User: The target is an FHA domain-containing protein from Hyphomicrobiales.

Target sequence: MSNETKITRRGEASGSGEALDDISTQLIRDKSNQVIGKLTVVEGPGAGNSVNVYSGTNQIGRGNDMRIQVNFGDDTISRQQHAVITYDAKNLEVRIYDGGKPGGLWVNGNRITADQAVKFGDLIKLGETTLKLEQA

Starting antibody Fv: VH: QVQLLQSGAELVRPGSSVKISCKASGYDISTARMHWVKQRPGQGLEWIGQILLLIGLTHYNGNFRDKATLTADKSSSTAYMHLSSLTSEDSAVYFCARQASDRSNFDYWGQGTLVTVSA VL: DIQMTQSPASLSVSVGETVTITCRASENIDNFLIWYQQKQGKSPQLLVYAASNLADGVPSRFSGSGSGTQYSLKINSLQSEDFGSYYCQHSYRGPATFGAGTKLEIK

Predicted structure:
């Protein structure tokens, strides 16, 4: 297993197969599709819709290659890795990671200063969309 | 004690590539964000990008998206930056820097790697 | 991208003087503002984080202040070891860009 992470970019590349083949960056360590919760839009485009949160690593963005796709009309959410949510089944911990994207990331109204633990019930804002993290 | 030790100076020709290493000690490299910064001679600091190995996250300054590729290897505790298609504009000192675990500042810096691109 | 406008570009000052360096962000950065010091031939070192918090080991003659889009680094009673370059950086969102820097030189 390679420990070296490589991410390549091309402007208009249709590189979905290329990404699958090239993954020394495998976030493949958890292949479970176990749903541990959901993110429900409580404010902004798509209010009332929910998306699943899975065990392991969940990349969040508008792109259809994101494990958590949030694409209800908020164009200030980045296509790729706007945020990442992880669930560590060993420690029963949910964490959120900032992608550094222009649309920003807030937890319970606070611009996050570092990657942090989150709890079910917390509000997560990406761009103009607010999501509530709910237990499955 | 956290330390970041970078590879030595590079003298390379235009059009070639170079891979700079940053060996981390005193912490688990996969759990902290590593940033890369460029400084041309007599010039200021320019942010290149960051990597967080634990979750496979990278984020690049748009000016470097087609220039720099960031990787890291947990088993050797080493972060890498690959610079491609080198020109004289790439002649600079390059720093790696670790982000603090609970803040957004860089708390430890490597010593810098001089890259000179010469015909 | 958020642009950081740092001034002045350089200062020629004497030991014992008080210096103020300013940094303006192109939008509100909500105190996500960092100051670094870089001595000639060395790596940058953290001085101030979150606009006003001194890093461990930084002398109390340094202070950071500001909010919104306007931030300052003040050095009271300048010492000989304070000469070098100073950079602001934001960490609010998007690329974490630096100001162009301020070079402090001995008069």
């Amino acid at each position: 297993m390679s420990n070296e992470t490589k991410i390549t970019r091309r402007g208009e590349a249709s590189g979905s197969g290329e990404a699958l083949d090239d993954i020394s960056t495998q976030l493949i360590r958890d292949k479970s599709n176990q749903v541990i919760g959901k993110l429900t839009v409580v404010e902004g485009p798509g209010a009332g819709n929910s998306v699943n949160v899975y065990s392991g690593t969940n990349q969040i963005g508008r792109g259809n290659d994101m494990r958590i796709q949030v694409n209800f009309g908020d164009d200030t959410i980045s296509r790729q890795q706007h945020a990442v949510i992880t669930y560590d089944a060993k420690n029963l911990e949910v964490r959120i990671y900032d992608g550094g994207k222009p649309g920003g990331l807030w937890v319970n109204g606070n611009r996050i200063t570092a990657d942090q633990a989150v709890k079910f019930g917390d509000l997560i804002k990406l761009g103009e969309t607010t999501l509530k993290l709910e237990q499955a | 004690q956290v330390q970041l030790l970078q590879s030595g100076a590079e003298l390379v020709r235009p059009g070639s590539s170079v891979k700079i290493s940053c060996k981390a000690s005193g912490y688990d490299i996969s759990t902290a964000r590593m940033h890369w910064v460029k400084q041309r001679p007599g010039q200021g600091l320019e942010w290149i990008g960051q990597i967080l190995l634990l979750i496979g996250l990278t984020h690049y300054n748009g000016n470097f998206r087609d220039k720099a590729t960031l990787t890291a290897d947990k088993s050797s505790s080493t972060a890498y930056m690959h610079l491609s298609s080198l020109t004289s504009e790439d002649s600079a000192v390059y720093f790696c820097a670790r982000q603090a675990s609970d803040r957004s500042n860089f708390d430890y810096w490597g010593q810098g790697t001089l890259v000179t691109v010469s015909a | 991208d958020i642009q950081m406008t740092q001034s002045p570009a350089s200062l020629s000052v004497s030991v014992g003087e008080t210096v103020t360096i300013t940094c303006r962000a192109s939008e509100n950065i909500d105190n996500f503002l960092i100051w670094y010091q870089q001595k000639q031939g060395k790596s940058p070192q953290l001085l101030v984080y979150a606009a006003s918090n001194l890093a461990d080991g930084v002398p109390s003659r340094f202070s950071g202040s500001g909010s919104g889009t306007q931030y300052s680094l003040k050095i009271n009673s300048l010492q000989s070891e304070d000469f070098g370059s100073y950079y602001c950086q934001h960490s609010y969102r998007g690329p974490a860009t630096f100001g162009a820097g301020t070079k402090l030189e001995i008069k």

How does this design sit on the target?

Expert: All structures and binding outcomes here are computed predictions, not experimental measurements. Numbering runs sequentially along each chain.

In CDR-H2, VH Leu52 and Ile55 cover a hydrophobic patch formed by target Val84 and Tyr97, while VH Arg33 in CDR-H1 reaches target Asp98 and Asp115. VL CDR-L3 hydrogen-bonds to the target's loops at Gly100, Pro102 and Arg111. The VH framework also meets target Glu4 and Thr5.

User: What does VH I55M do?

Expert: VH Ile55 rests against target Val84 and Tyr97. With methionine, the variant scores below the baseline. The pose changes, and Met55 leaves Tyr97 to lie along target Gln81, Ala83, Val84, Asp98 and Gly99. A long, flexible side chain may fit this patch less neatly than a branched one.

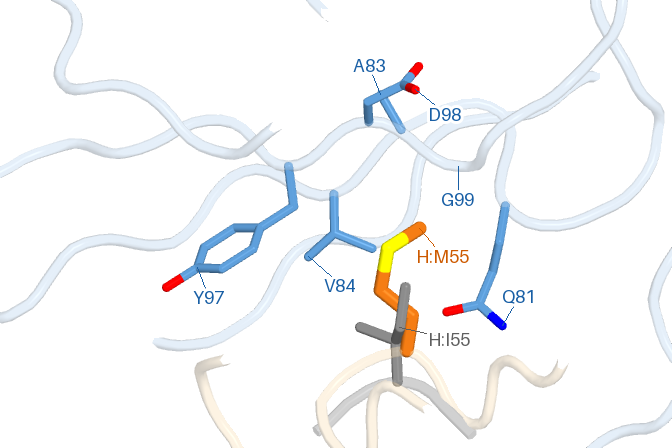
VH I55M near target Gln81, Val84 and Tyr97, with the old side chain overlaid in gray, the new one in orange and target residues in blue. Each close-up shows one of several predicted models, with close polar atoms joined by dashes; the discussion ignores those that don't recur across predictions.

User: And VL Y92R?

Expert: VL Tyr92 lies against target Arg111 and hydrogen-bonds to it through the backbone. This variant is predicted to bind far worse. No reliable pose emerges, plausibly because the edit puts one positive charge beside another.

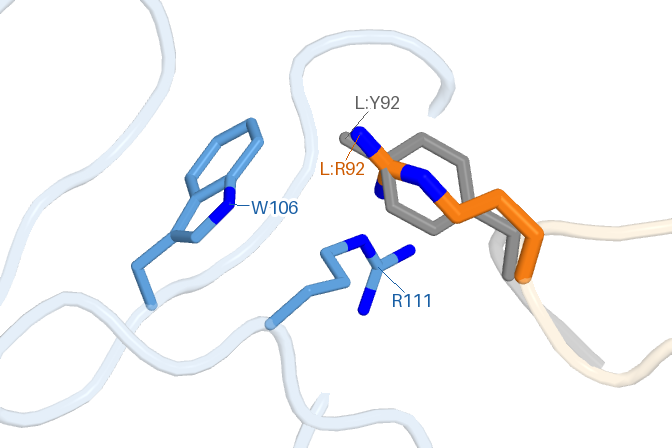
VL Y92R with target Trp106 and Arg111.

User: What about VH S101V, D102L and R103Y with VL G94L?

Expert: These CDR-H3 residues only graze the target around Ala114, while VL Gly94 bonds backbone to backbone with target Gly100. The combination comes out far behind in the prediction, without a dependable pose. Leucine might crowd the Gly100 loop, but the edits cannot be separated.

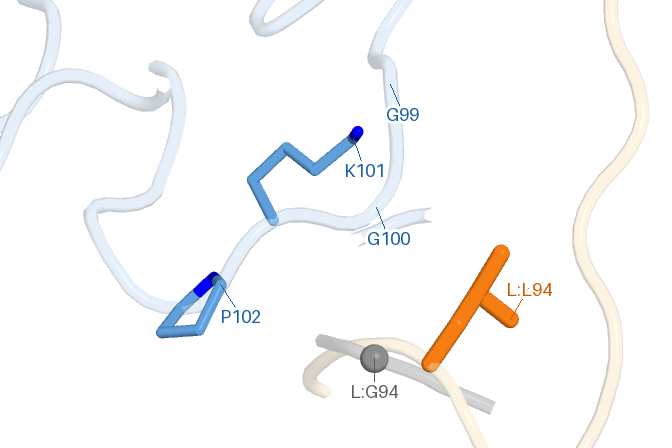
VL G94L beside target Gly99 through Pro102.

User: How do VH L57F, T58I and D102G fare with VL G94S?

Expert: VH Leu57 and Thr58 brush target Gln81, VH Asp102 skims Thr113 and Ala114, and VL Gly94 holds Gly100. The variant scores below the baseline. Phe57 meets target Gly99, Ile58 meets Ile7, and Ser94 keeps the backbone bond. However, the pose shifts, and VH Arg33, Gly56 and His59 lose their links to target Asp115, Gln81 and Gly100, respectively. Those losses may outweigh the added packing.

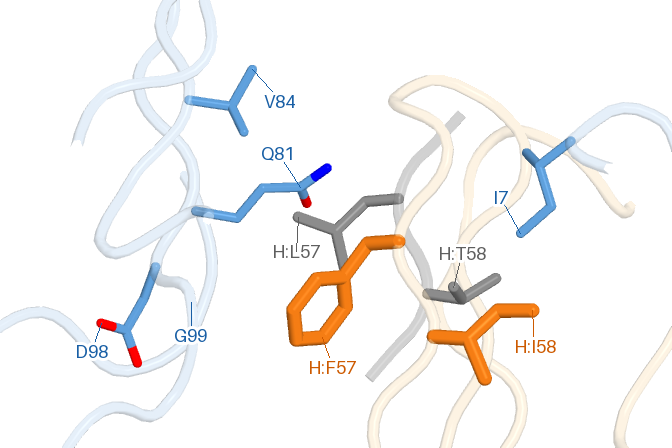
VH T58I and L57F near target Ile7, Gln81 and Gly99.

User: Suppose VH I55L, G56V and R103K accompany VL Y92K?

Expert: VH Ile55 covers the hydrophobic patch, VH Gly56 bonds to target Gln81, VH Arg103 is peripheral, and VL Tyr92 contacts target Arg111. Predicted binding is far worse, and the placement is uncertain. Lysine near Arg111 could cause repulsion, though the other edits may contribute.

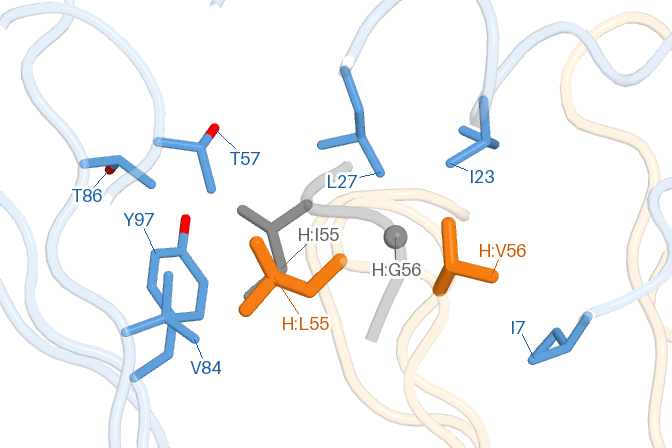
VH I55L and G56V with target Ile7, Val84 and Tyr97.

User: What happens with VH R33K, L53P, I55H and H59Y?

Expert: In VH, Arg33 engages target Asp98 and Asp115, Leu53 has no steady partner, Ile55 sits on the patch, and His59 touches target Gly100. The variant scores far below the baseline. There is no trustworthy pose to interpret, but proline could distort CDR-H2, and histidine brings polarity to a hydrophobic surface.

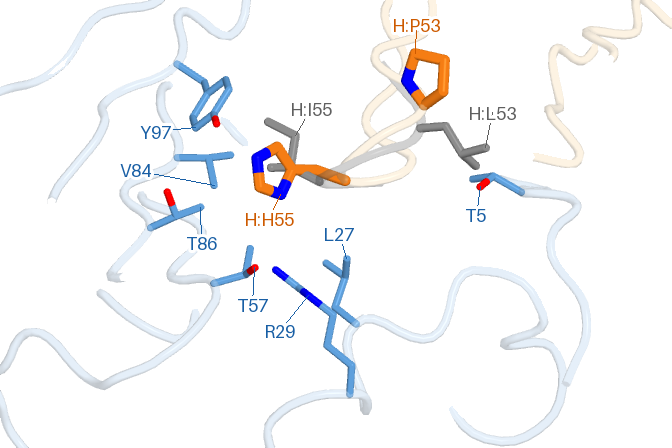
VH I55H and L53P, overlaid on the baseline pose, near target Thr5, Val84 and Tyr97.

User: And VH H59Y, D102G and S104F with VL F32Y?

Expert: VH His59 leans on target Gly100, VH Asp102 and Ser104 brush Thr113, and VL Phe32 spans Arg111 through Thr113. This set comes out far behind in the prediction. In a shifted pose, Tyr59 reaches target Gly100 and Lys101, and Tyr32 bonds to the Arg111 backbone while leaving Ile112. These contacts do not explain so large a drop.

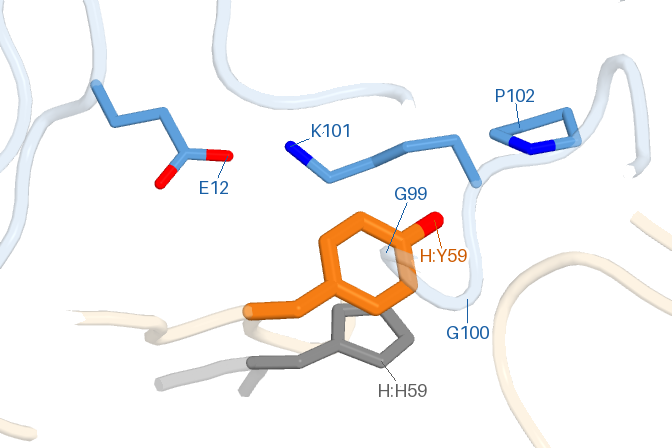
VH H59Y beside target Gly100 and Lys101.

User: What about VH I51G, L52T and R103S with VL R93K?

Expert: VH Ile51 has no steady contact, VH Leu52 presses on target Tyr97, and VH Arg103 is peripheral. VL Arg93 rests on target Pro102 and bonds to its backbone. The variant is predicted to bind far worse. Thr52 loses Tyr97, Lys93 loses the hydrogen bond, and the pose shifts. Reduced hydrophobic cover may matter, though no edit is isolated.

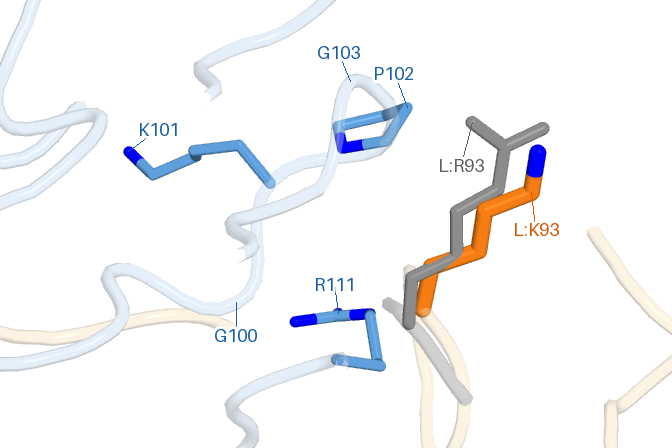
VL R93K near target Pro102 and Arg111.

User: What does VH R33K do alone?

Expert: VH Arg33 hydrogen-bonds to the target's Asp98 backbone and forms a salt bridge with Asp115. Lysine scores far below it. In a different pose, the salt bridge survives, but the Asp98 bond is gone and Lys33 sits near positively charged target Arg95. Charge alone seems insufficient here, so arginine's reach and hydrogen-bonding geometry probably matter.

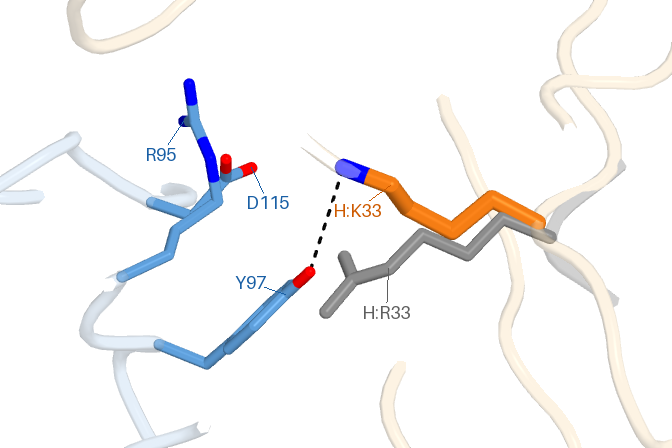
VH R33K, with the old binder overlaid, near target Arg95, Tyr97 and Asp115.

User: How about VH I55L and G56R with VL Y92L and G94N?

Expert: VH Ile55 covers the patch, while the backbones of VH Gly56, VL Tyr92 and VL Gly94 bond to target Gln81, Arg111 and Gly100. The prediction puts this variant behind. Leu55 keeps the patch, Asn94 keeps its bond, and Arg56 finds target Ile7. The pose shifts, however, and bonds to target Gln81, Arg111 and Pro102 disappear, which may account for the decline.

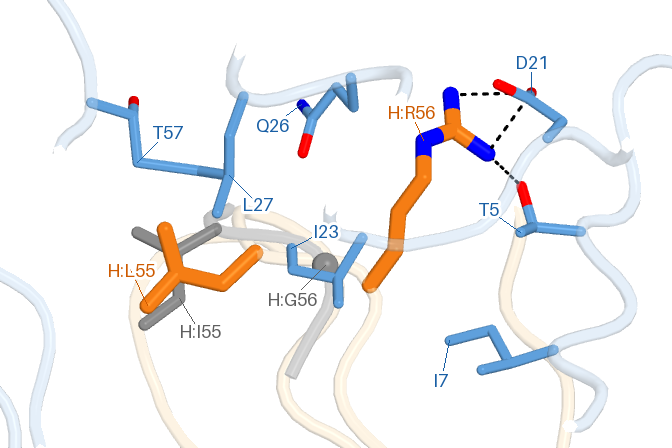
VH G56R and I55L near target Ile7, Ile23 and Thr57.

User: And VH I55L, L57M and S101R with VL R93S?

Expert: VH Ile55 touches target Val84 and Tyr97, VH Leu57 and Ser101 make only glancing contacts, and VL Arg93 holds target Pro102. This variant is predicted to bind worse. It adopts a different pose, with Leu55 still on the patch and Met57 against target Gly99. Ser93 no longer reaches Pro102, a possible cost of its short side chain.

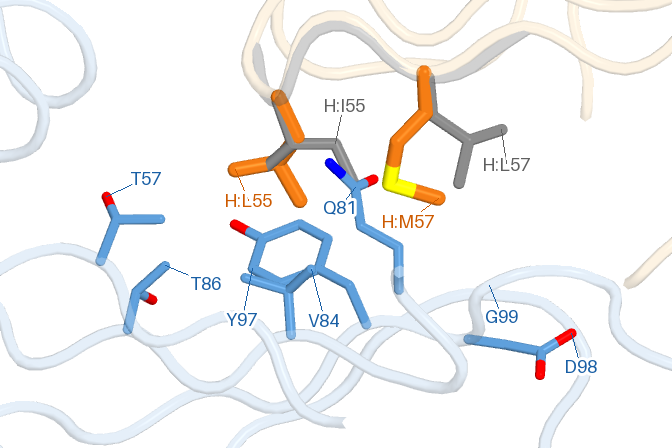
VH I55L and L57M, with the old binder overlaid, near target Val84, Tyr97 and Gly99.

User: What does VH I55V do?

Expert: VH Ile55 lies on the target's strand residues Val84 and Tyr97. Valine comes out ahead in the prediction, and this variant becomes the baseline. Val55 keeps both contacts and adds a backbone bond to target Gln59. As the pose shifts, VH Leu54 meets target Ile23 and VH Ser30 bonds to Ser24, although VH Asp28 approaches the like-charged Asp22. A smaller branched side chain may let the loop settle closer.

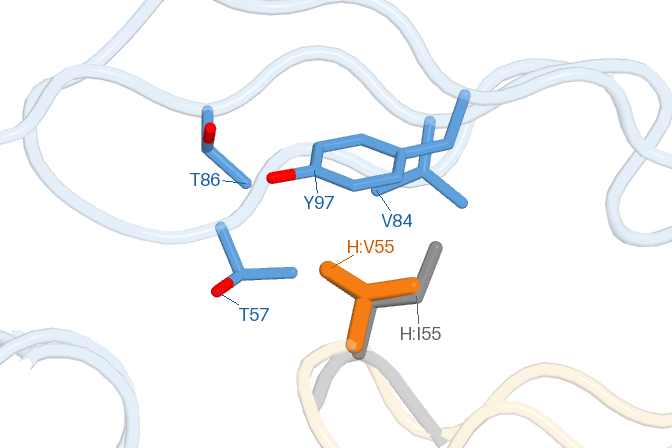
VH I55V, with the old binder overlaid, beside target Val84 and Tyr97.

User: What about adding VH T58L, D102G and R103K with VL R93Y?

Expert: VH Thr58 now has a backbone bond to target Gln81, VH Asp102 and Arg103 graze Thr113 and Ala114, and VL Arg93 bonds to Pro102. The variant scores above the baseline, so all these edits carry forward.

Leu58 keeps its bond and adds packing on target Ile7, while Tyr93 lies against Lys101 and Pro102. VH Ser101 and the Gly102 backbone bond to target Asp115, and VH Arg33 trades its salt bridge for a bond to the Ala114 backbone. Removing an acid near Asp115 may help, but D102G also appears in variants that score lower, so credit belongs to the set.

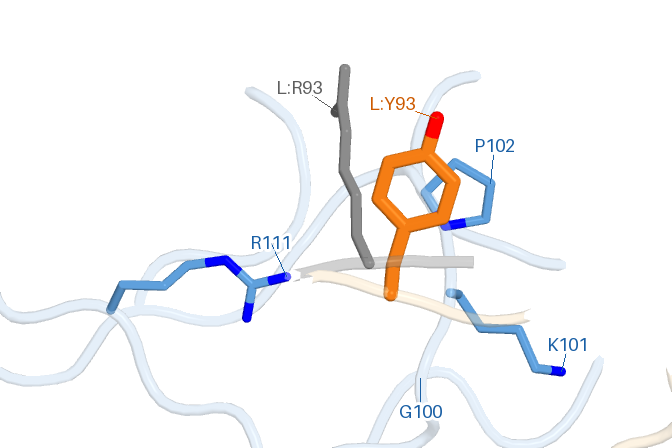
VL R93Y, with the old binder overlaid, beside target Lys101 and Pro102.

User: And VH S104T?

Expert: VH Ser104 only brushes target Thr113. The variant scores about level with the baseline, which keeps serine. Threonine makes the same faint contact, suggesting that its extra methyl group has little to engage.

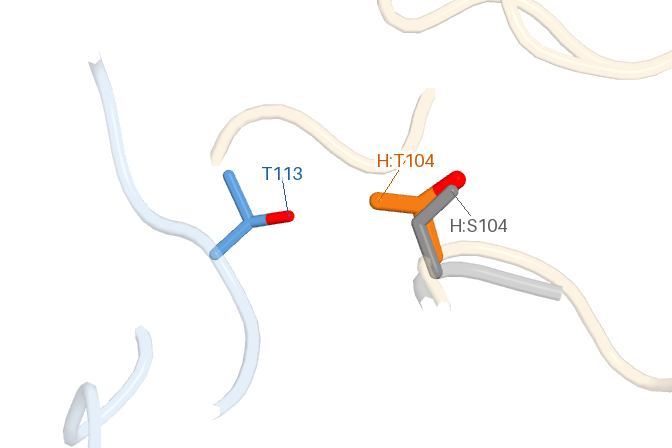
VH S104T beside target Thr113.

User: How do VH R33F, L52P and G102N fare with VL Y92V?

Expert: VH Arg33 bonds to target Asp98 and Ala114, VH Leu52 touches Tyr97, VH Gly102 bonds to Asp115, and VL Tyr92 holds Arg111. The variant falls far behind in the prediction and has no reliable pose. Phenylalanine cannot supply arginine's hydrogen bonds, and proline may bend CDR-H2, but individual effects are unresolved.

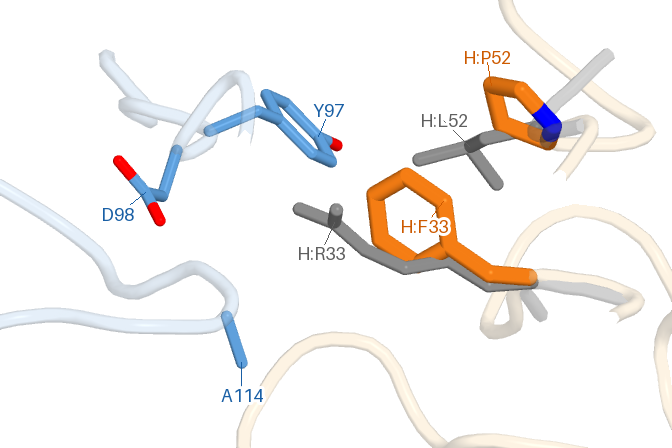
VH R33F and L52P, overlaid on the baseline pose, near target Tyr97, Asp98 and Ala114.

User: What about VH L52Y, L53I and S101P with VL Y93F?

Expert: VH Leu52 contacts target Tyr97, and VH Leu53 now nestles among Thr5, Ile7 and Ile23. VH Ser101 bonds to target Asp115, and VL Tyr93 covers Lys101 and Pro102. Predicted binding is far worse. Tyr52 keeps its partner and Phe93 meets Pro102 and Arg111, but Ile53 only grazes Ile23, and VH Pro101 and Gly102 make no bonds to Asp115. Lost packing and hydrogen bonding could both contribute.

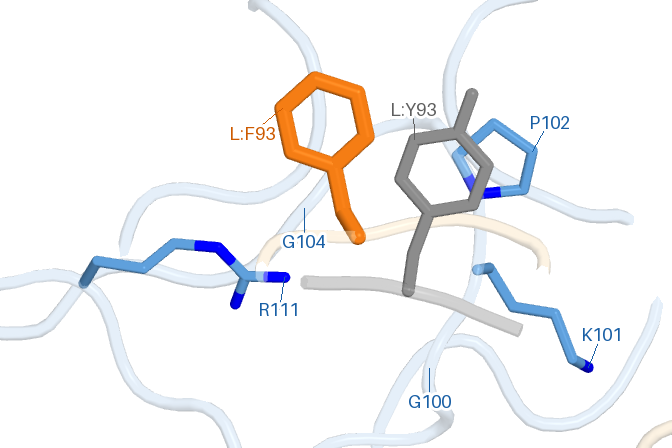
VL Y93F near target Lys101, Pro102 and Arg111.

User: Which design is best overall, and what does this target want?

Expert: The best carries VH I55V, T58L, D102G and R103K with VL R93Y. It is predicted to bind far better than the start, with a confidently modelled interface.

Its sequence: VH: QVQLLQSGAELVRPGSSVKISCKASGYDISTARMHWVKQRPGQGLEWIGQILLLVGLLHYNGNFRDKATLTADKSSSTAYMHLSSLTSEDSAVYFCARQASGKSNFDYWGQGTLVTVSA VL: DIQMTQSPASLSVSVGETVTITCRASENIDNFLIWYQQKQGKSPQLLVYAASNLADGVPSRFSGSGSGTQYSLKINSLQSEDFGSYYCQHSYYGPATFGAGTKLEIK

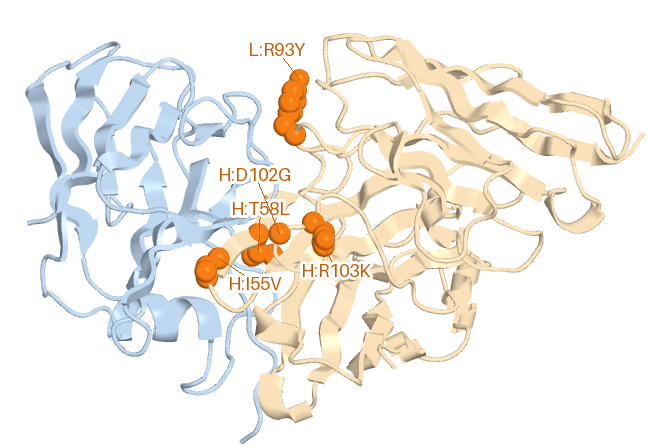
The final complex, with the target in pale blue, the binder in pale orange and side chains that differ from the start as orange spheres.

The predictions favor a hydrophobic CDR-H2, with compact VH Val55 on target Val84 and Tyr97, VH Leu52 on Tyr97, and VH Ile51, Leu53 and Leu58 around Ile7. They favor arginine at VH 33 for bonding to the target backbone, and small residues at VH 101 and 102 that can hydrogen-bond to target Asp115. Aromatic VL Phe32, Tyr92 and Tyr93 cover the loops around target Arg111 and Pro102, while VH Gly56 and VL Gly94 supply backbone bonds.

Single edits argue against lysine at VH 33, methionine at VH 55 and arginine at VL 92. Prolines in the contacting VH loops also look unfavorable, though that evidence comes only from combined edits.